User: The target is a DUF5780 domain-containing protein: MYPDLLSAVAKNNSAKEIKRIMIGFVAWDEAGNPVKLKANFDIHKDYYFSAESDELSMKPGDEYGRKNGLPLDAKVKVASFKAIVEQYEDVDGKIWDNPELREFNKVYVGKKLSEIENVDKYIYE

The starting nanobody, numbered sequentially rather than by an antibody scheme, is: EVQLQASGGGFVQPGGSLRLSCAASGYIESINFMGWFRQAPGKEREFVSAIDWEDDDETYYADSVKGRFTISRDNSKNTVYLQMNSLRAEDTATYYCAPTYGFNYIDQDRSYRYWGQGTQVTVSS

A model of the two together, with the target as the first chain:
């Protein structure tokens, strides 16, 4: 039985209310091969999808994303996935960009699970 | 933050060539892509080209410029170049460069920040 939604829960550990968040996803099938995720624009990476959520009211300590994420087409069969917070914007318009995003992409995007040596390296906030 | 200086614009006849430069300074460590956009009077800013900040081979082009424009970079100078060949009157615009910090939506101007003044390119006989 395969999921029809990829989602990840993000917790606001900052001192400011967050109004916009971007969460990226990578996924693998049962054989550990990377899965192409839904494309919704002309230029994108095949094995990495960014989900943007705006107009949020995530106060310090609030969580978001449990029921919001990347809907999967029925033909897309995901056995495992990882998510990363790409960036968030607080109510003052200040943006935090995750400095680990590039390394996350190098390690996971387009790679078979068997090629990945340290799956627990990245810590999400 | 990041300062971007676009230069190299000018007046050129149809069929001619120009090379634009985009020099980055300040906090550049989290840049993922550098993009070129252009805006003609009375029109919306449109995507031209983008290049991965660390991978010379990961390049993207708008359909209207493919085969005529080439984006490249020089890491030793934190500079991205746009070689524009076979210029046409419809290429007349102010050209802007800007960084993005994600790996998707790289053809959308809302993904980019720190827009500078731009450099004018005028193609006319």
């Amino acid at each position: 039985m395969y999921p029809d939604l990829l989602s990840a829960v993000a917790k606001n550990n900052s001192a400011k209310e967050i109004k916009r968040i971007m969460i990226g996803f990578v996924a693998w099938d049962e054989a550990g091969n990377p899965v192409k995720l839904k494309a919704n624009f002309d230029i994108h990476k095949d094995y990495y999808f960014s989900a943007e959520s705006d107009e949020l009211s995530m106060k310090p300590g609030d969580e978001y994303g449990r029921k919001n994420g990347l809907p999967l087409d029925a033909k897309v069969k995901v056995a495992s996935f990882k998510a990363i917070v790409e960036q968030y914007e607080d109510v003052d318009g200040k943006i935090w960009d995750n400095p680990e995003l590039r390394e996350f992409n190098k390690v996971y995007v387009g790679k078979k699970l068997s090629e990945i040596e340290n799956v627990d390296k990245y810590i999400y906030e | 933050e990041v300062q971007l200086q676009a230069s190299g614009g000018g007046f050129v006849q149809p069929g001619g060539s120009l090379r634009l430069s985009c020099a980055a300074s300040g906090y550049i460590e989290s840049i993922n892509f550098m993009g070129w956009f252009r805006q003609a009077p009375g029109k919306e800013r449109e995507f031209v080209s983008a290049i991965d900040w660390e991978d010379d081979d990961e390049t993207y082009y708008a359909d209207s410029v493919k085969g005529r424009f080439t984006i490249s970079r020089d890491n030793s100078k934190n500079t991205v170049y746009l070689q524009m060949n076979s210029l046409r009157a419809e290429d007349t615009a102010t050209y802007y460069c800007a960084p993005t910090y994600g790996f998707n939506y790289i053809d959308q101007d809302r993904s980019y920040r720190y827009w500078g003044q731009g450099t004018q390119v005028t193609v006319s006989s």

Advisor: All structures and binding outcomes here are computed, not measured.

User: What is the predicted consequence of arginine in place of the binder's Gly102 and leucine in place of Phe103?

Advisor: Improvement. In CDR3, glycine hardly reaches the target, whereas arginine lies against target Met22, hydrogen-bonds to Ser50 and forms a salt bridge with Glu86. Leucine keeps most of phenylalanine's contacts. The added charge pair plausibly helps, though the replacements are not tested separately. This variant becomes the template.

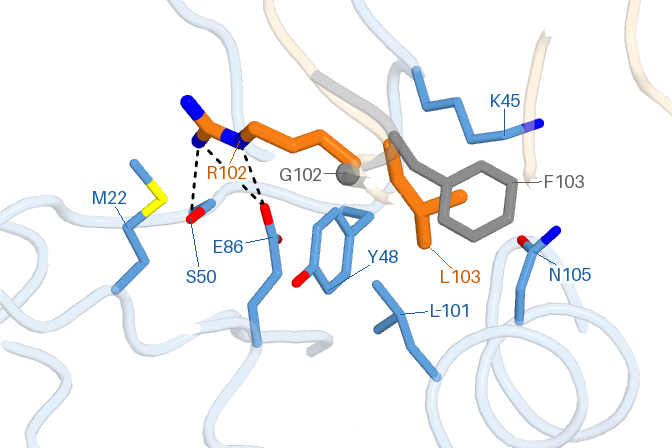
Arginine and leucine in place of Gly102 and Phe103 near target Met22, Tyr48 and Glu86, with old side chains gray, new ones orange and target residues blue. In every panel, a dashed line is a polar contact in that particular model; the text goes by what most predictions agree on, which may be fewer bonds.

User: Would aspartate in place of Glu54 and valine in place of Gln108 make the binder better?

Advisor: Probably not; it looks far worse, and no reliable pose emerges. CDR2's Glu54 pairs with target Arg102 and Lys106, which the shorter aspartate may struggle to reach. CDR3's Gln108 has no consistent contact to lose.

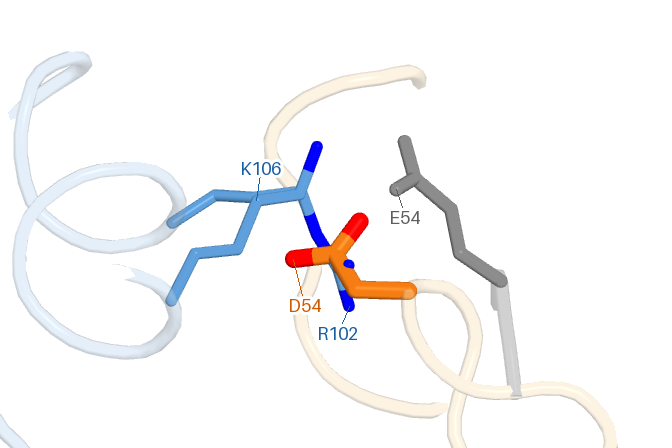
Aspartate in place of Glu54, overlaid on the template's pose, near target Arg102 and Lys106.

User: Is serine in place of Asp107, with leucine in place of Arg113, better, worse or a tie?

Advisor: Far worse, by prediction, with no dependable placement. In the template's CDR3, Asp107 touches target Ile43, while Arg113 rests on target Ile95 and pairs with Asp97. Leucine cannot supply that charge, a possible cause.

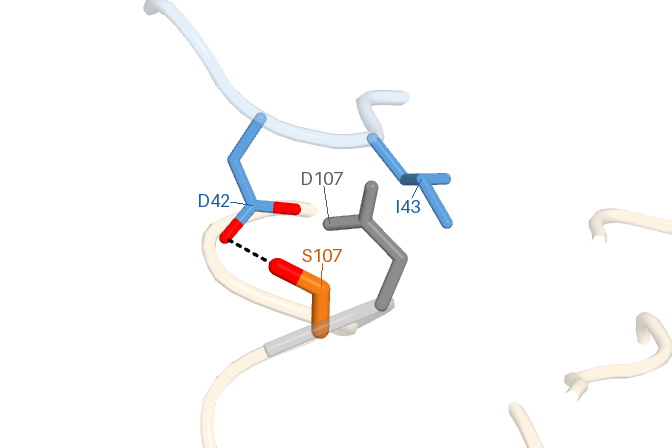
Serine in place of Asp107, near target Asp42 and Ile43.

User: Could leucine in place of Asn32 and glycine in place of Asn104 weaken the interaction?

Advisor: Unlikely; they are predicted to strengthen it. In CDR1, leucine trades a hydrogen bond to target Arg102 for packing against that residue and Leu101. Glycine gives up asparagine's contacts with target His44, Tyr48 and Ser50, but its backbone hydrogen-bonds to Glu86. The binder's Arg102 also reaches target Glu52 and Gln87, perhaps because glycine lets the loop resettle. This becomes the template.

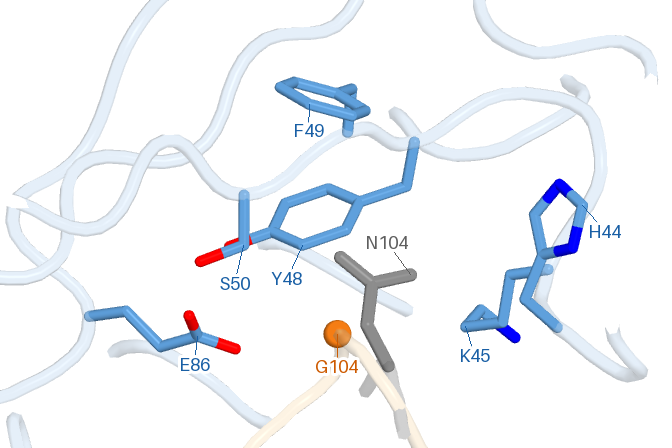
Glycine in place of Asn104, near target His44, Tyr48, Ser50 and Glu86.

User: Is binding gained or reduced with histidine in place of Tyr27 and proline in place of Arg113?

Advisor: Predicted binding is sharply reduced. CDR1 position 27 has no stable contact either way. Proline forfeits arginine's hold on target Ile95 and Asp97, and binder Arg102 loses target Ser50 and Glu52, suggesting that the rigid ring disturbs CDR3.

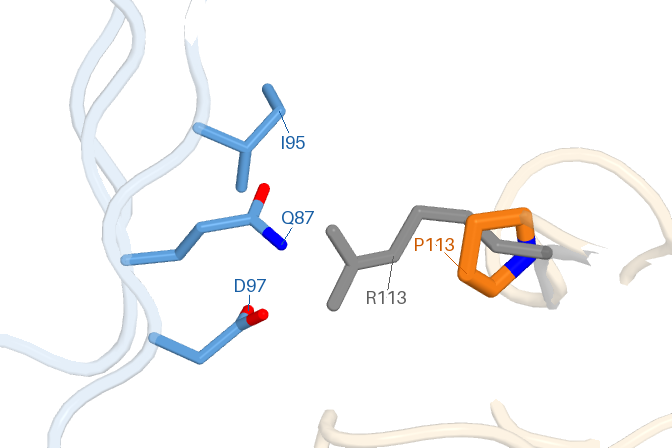
Proline in place of Arg113, near target Ile95 and Asp97.

User: What verdict describes the effect of threonine in place of Gly104, valine in place of Ile106 and leucine in place of Arg110?

Advisor: Decline, as modelled. Threonine touches target Lys45 and Tyr48 but loses the backbone bond to Glu86. Valine drops the contact with target His44, and leucine the salt bridge to Glu52. Binder Arg102 also loses target Glu52, so the new packing seems poor compensation.

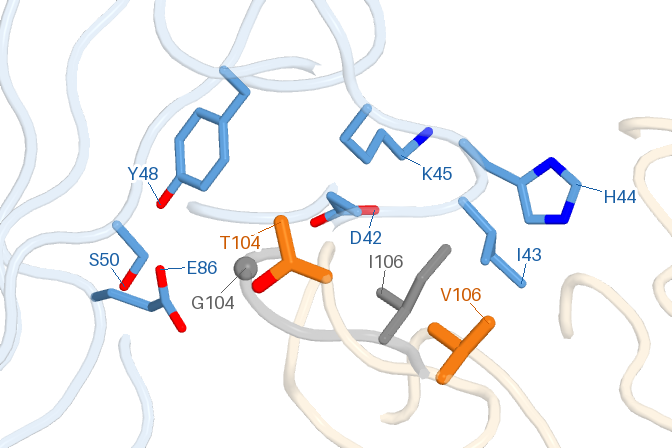
Threonine and valine in place of Gly104 and Ile106, near target His44, Tyr48 and Glu86.

User: Would leucine in place of Ile28, tryptophan in place of Phe33 and phenylalanine in place of Leu103 improve the binder?

Advisor: Probably not; the prediction is much worse. In CDR1, position 28 stays uninvolved, and tryptophan loses Phe33's contact with target Lys45. Phe103 packs much as leucine does, but the backbone bonds from positions 103 and 104 to target Glu86 vanish. The extra bulk may displace the loops.

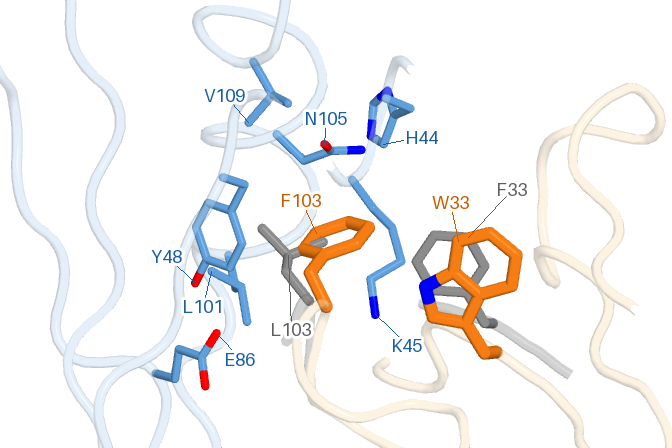
Phenylalanine and tryptophan in place of Leu103 and Phe33, near target Lys45, Tyr48 and Glu86.

User: Tag aspartate in place of Arg102, with glutamine in place of Arg113: better, worse or tie.

Advisor: Far worse, as computed, without a trustworthy pose. The two arginines supply salt bridges to target Glu52, Glu86 and Asp97. Glutamine is neutral, and aspartate would probably be repelled by the glutamates.

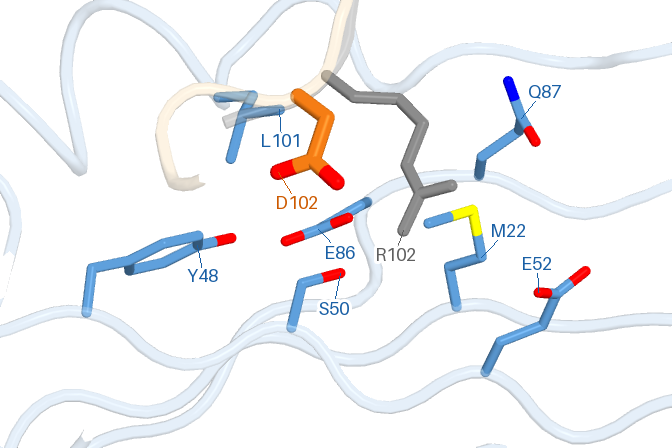
Aspartate in place of binder Arg102, near target Met22, Glu52 and Glu86.

User: Could alanine in place of Glu54 and glycine in place of Leu103 weaken the interaction?

Advisor: Yes, weaker binding is expected. Alanine loses the salt bridges to target Arg102 and Lys106. Glycine keeps the backbone bond to target Glu86 but has no side chain to cover Tyr48, Leu101 and Asn105. Either loss could be responsible.

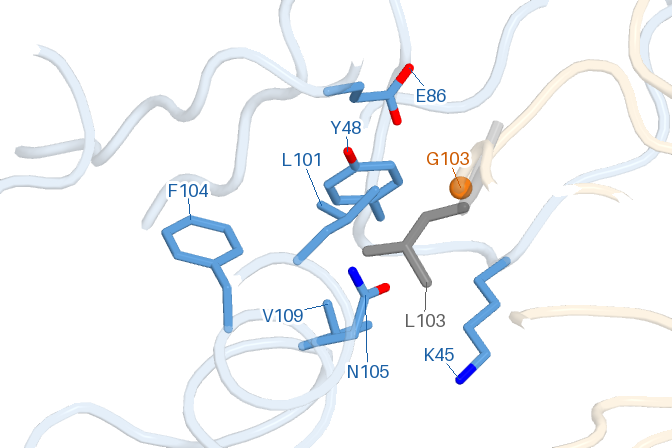
Glycine in place of Leu103, near target Tyr48, Leu101 and Asn105.

User: Is binding gained or reduced with histidine in place of Arg102, leucine in place of Gly104 and methionine in place of Tyr105?

Advisor: Greatly reduced, in the prediction. Of arginine's partners, histidine keeps only target Met22. Leucine and methionine find contacts around target Asp42 but abandon Glu86 and Glu52, respectively. CDR3 apparently loses its grip on both acids.

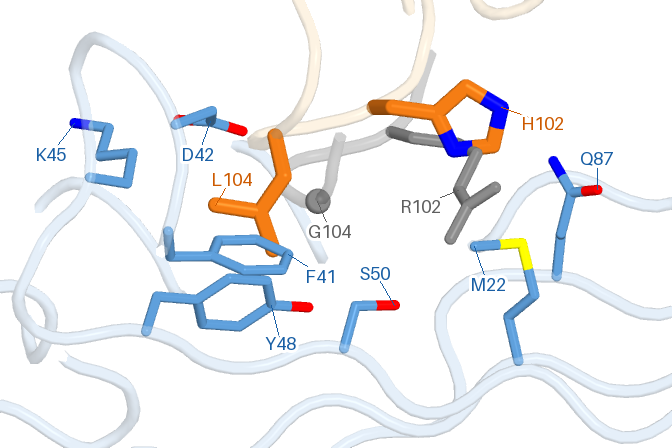
Histidine and leucine in place of binder Arg102 and Gly104, near target Met22, Asp42 and Tyr48.

User: What follows from tyrosine in place of Asp52, phenylalanine in place of Tyr101 and arginine in place of Gln108?

Advisor: Improvement, by prediction. In CDR2, tyrosine hydrogen-bonds to target Asn105, which the shorter aspartate only grazes. In CDR3, phenylalanine preserves the ring contact with target Asp97, and arginine adds a salt bridge to Asp42. Binder Tyr105 also gains a hydrogen bond to target Asn40. No single replacement can be credited, and all three enter the template.

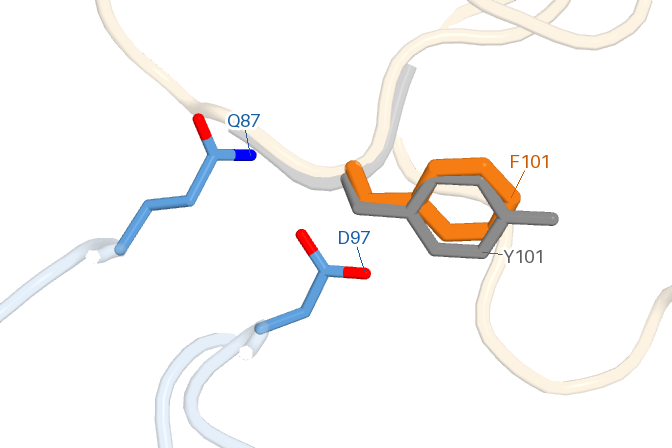
Phenylalanine in place of Tyr101, near target Gln87 and Asp97.

User: Would leucine in place of Phe33, lysine in place of Tyr52 and glycine in place of Tyr105 make the binder better?

Advisor: Probably not; it looks worse. Phe33 has little contact to lose, but lysine gives up the hydrogen bond to target Asn105. Glycine removes a ring spanning target Asp42, His44, Ser50 and Glu52, offering just a backbone bond to His44, probably too little in return.

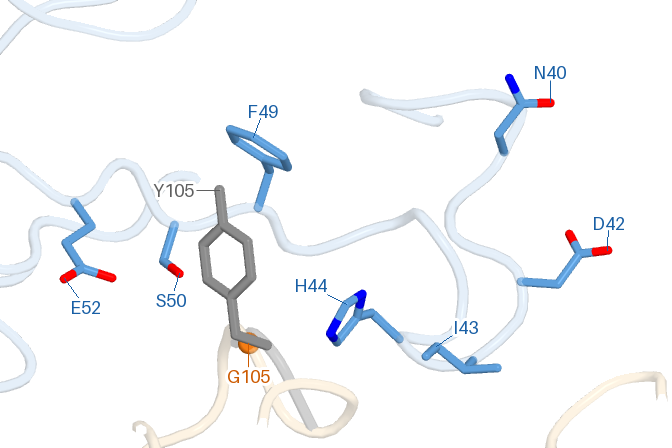
Glycine in place of Tyr105, near target Asp42, His44 and Glu52.

User: Better, worse or tie: lysine in place of both Tyr52 and Arg102, with leucine in place of Ile106?

Advisor: Much worse, as modelled. Lys52 again misses the bond to target Asn105, and leucine loses isoleucine's backbone bond to target Ile43 and packing against His44. Lys102 keeps the packing but not the polar links to target Ser50, Glu52 and Glu86, suggesting that arginine's broad, forked tip matters beyond its charge.

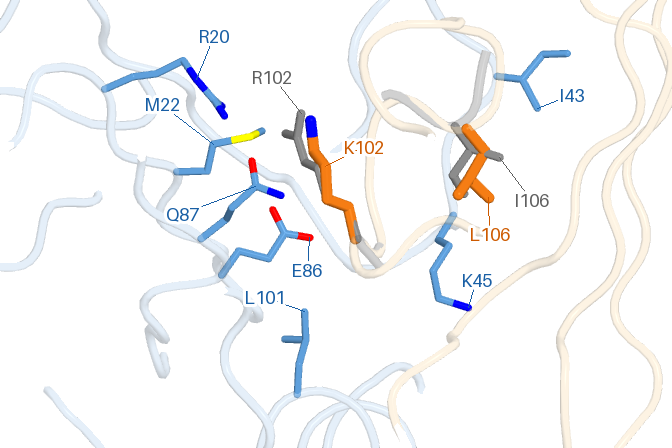
Lysine and leucine in place of binder Arg102 and Ile106, near target Met22, Ile43 and Glu86.

User: Could aspartate in place of both Ile31 and Glu58 weaken the interaction?

Advisor: Yes, a large weakening is predicted. In CDR1, Asp31 swaps a backbone bond to target Arg102 for a salt bridge, while binder Leu32 loses its packing. In CDR2, Asp58 still pairs with target Lys45 but sits near Asp46. Repulsion and lost packing may outweigh the gains.

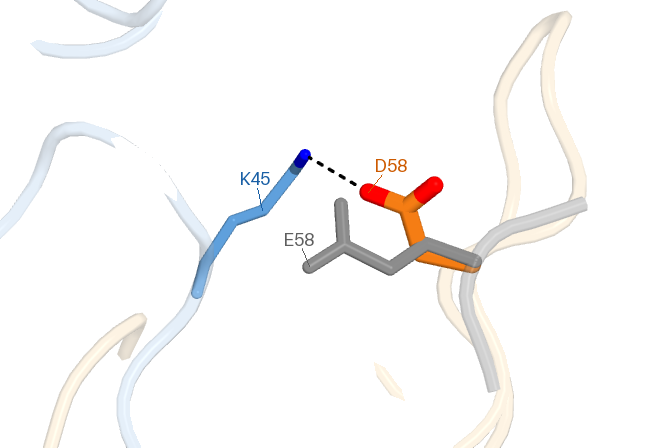
Aspartate in place of Glu58 near target Lys45, with the template overlaid on the variant's pose.

User: Is binding gained or reduced with phenylalanine in place of Tyr105 and lysine in place of Arg113?

Advisor: Reduced, by prediction. Phenylalanine keeps the ring contacts but, lacking a hydroxyl, loses the bond to target Asn40. Lysine still pairs with target Asp97 but leaves Ile95. Binder Leu32 and Phe101 lose packing too, so small losses may add up.

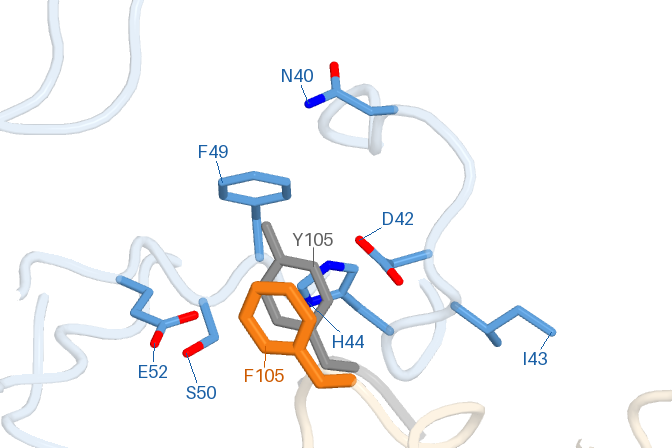
Phenylalanine in place of Tyr105, near target Asn40, Asp42 and His44.

User: Which design is best overall, and what does this target want?

Advisor: The template carrying Leu32, Tyr52, Phe101, Arg102, Leu103, Gly104 and Arg108 has a confidently modelled interface and is predicted to be far better than the start: EVQLQASGGGFVQPGGSLRLSCAASGYIESILFMGWFRQAPGKEREFVSAIYWEDDDETYYADSVKGRFTISRDNSKNTVYLQMNSLRAEDTATYYCAPTFRLGYIDRDRSYRYWGQGTQVTVSS

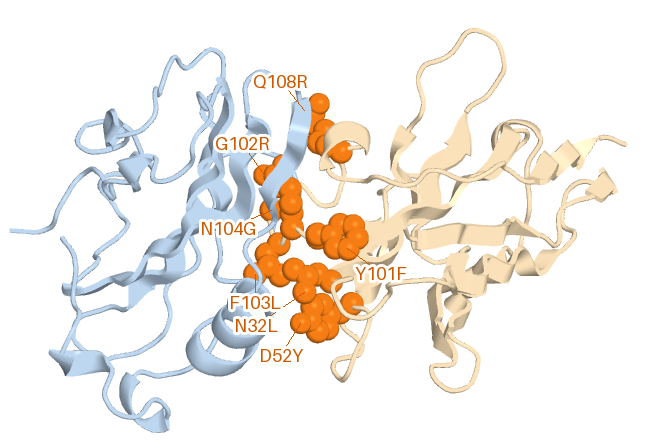
The final complex, with the target pale blue, the binder pale orange and side chains that differ from the start as orange spheres.

Because replacements come in groups, each position's preference is an inference. The predictions favor CDR3 arginines facing the target's acids: position 102 at Glu52 and Glu86, 108 at Asp42, 110 at Glu52 and 113 at Asp97. Between them, they favor leucine at 103 against target Tyr48 and Leu101, glycine at 104 for backbone bonding, and tyrosine at 105 and isoleucine at 106 along the target's loop around His44. Outside CDR3, they favor hydrophobic leucine at 32, hydrogen-bonding tyrosine at 52 and glutamates at 54 and 58.

They disfavor variants that shorten those glutamates, add bulk at 104, strip the side chain from 103 or 105, or replace the binder's Arg102 or Arg113, even with lysine.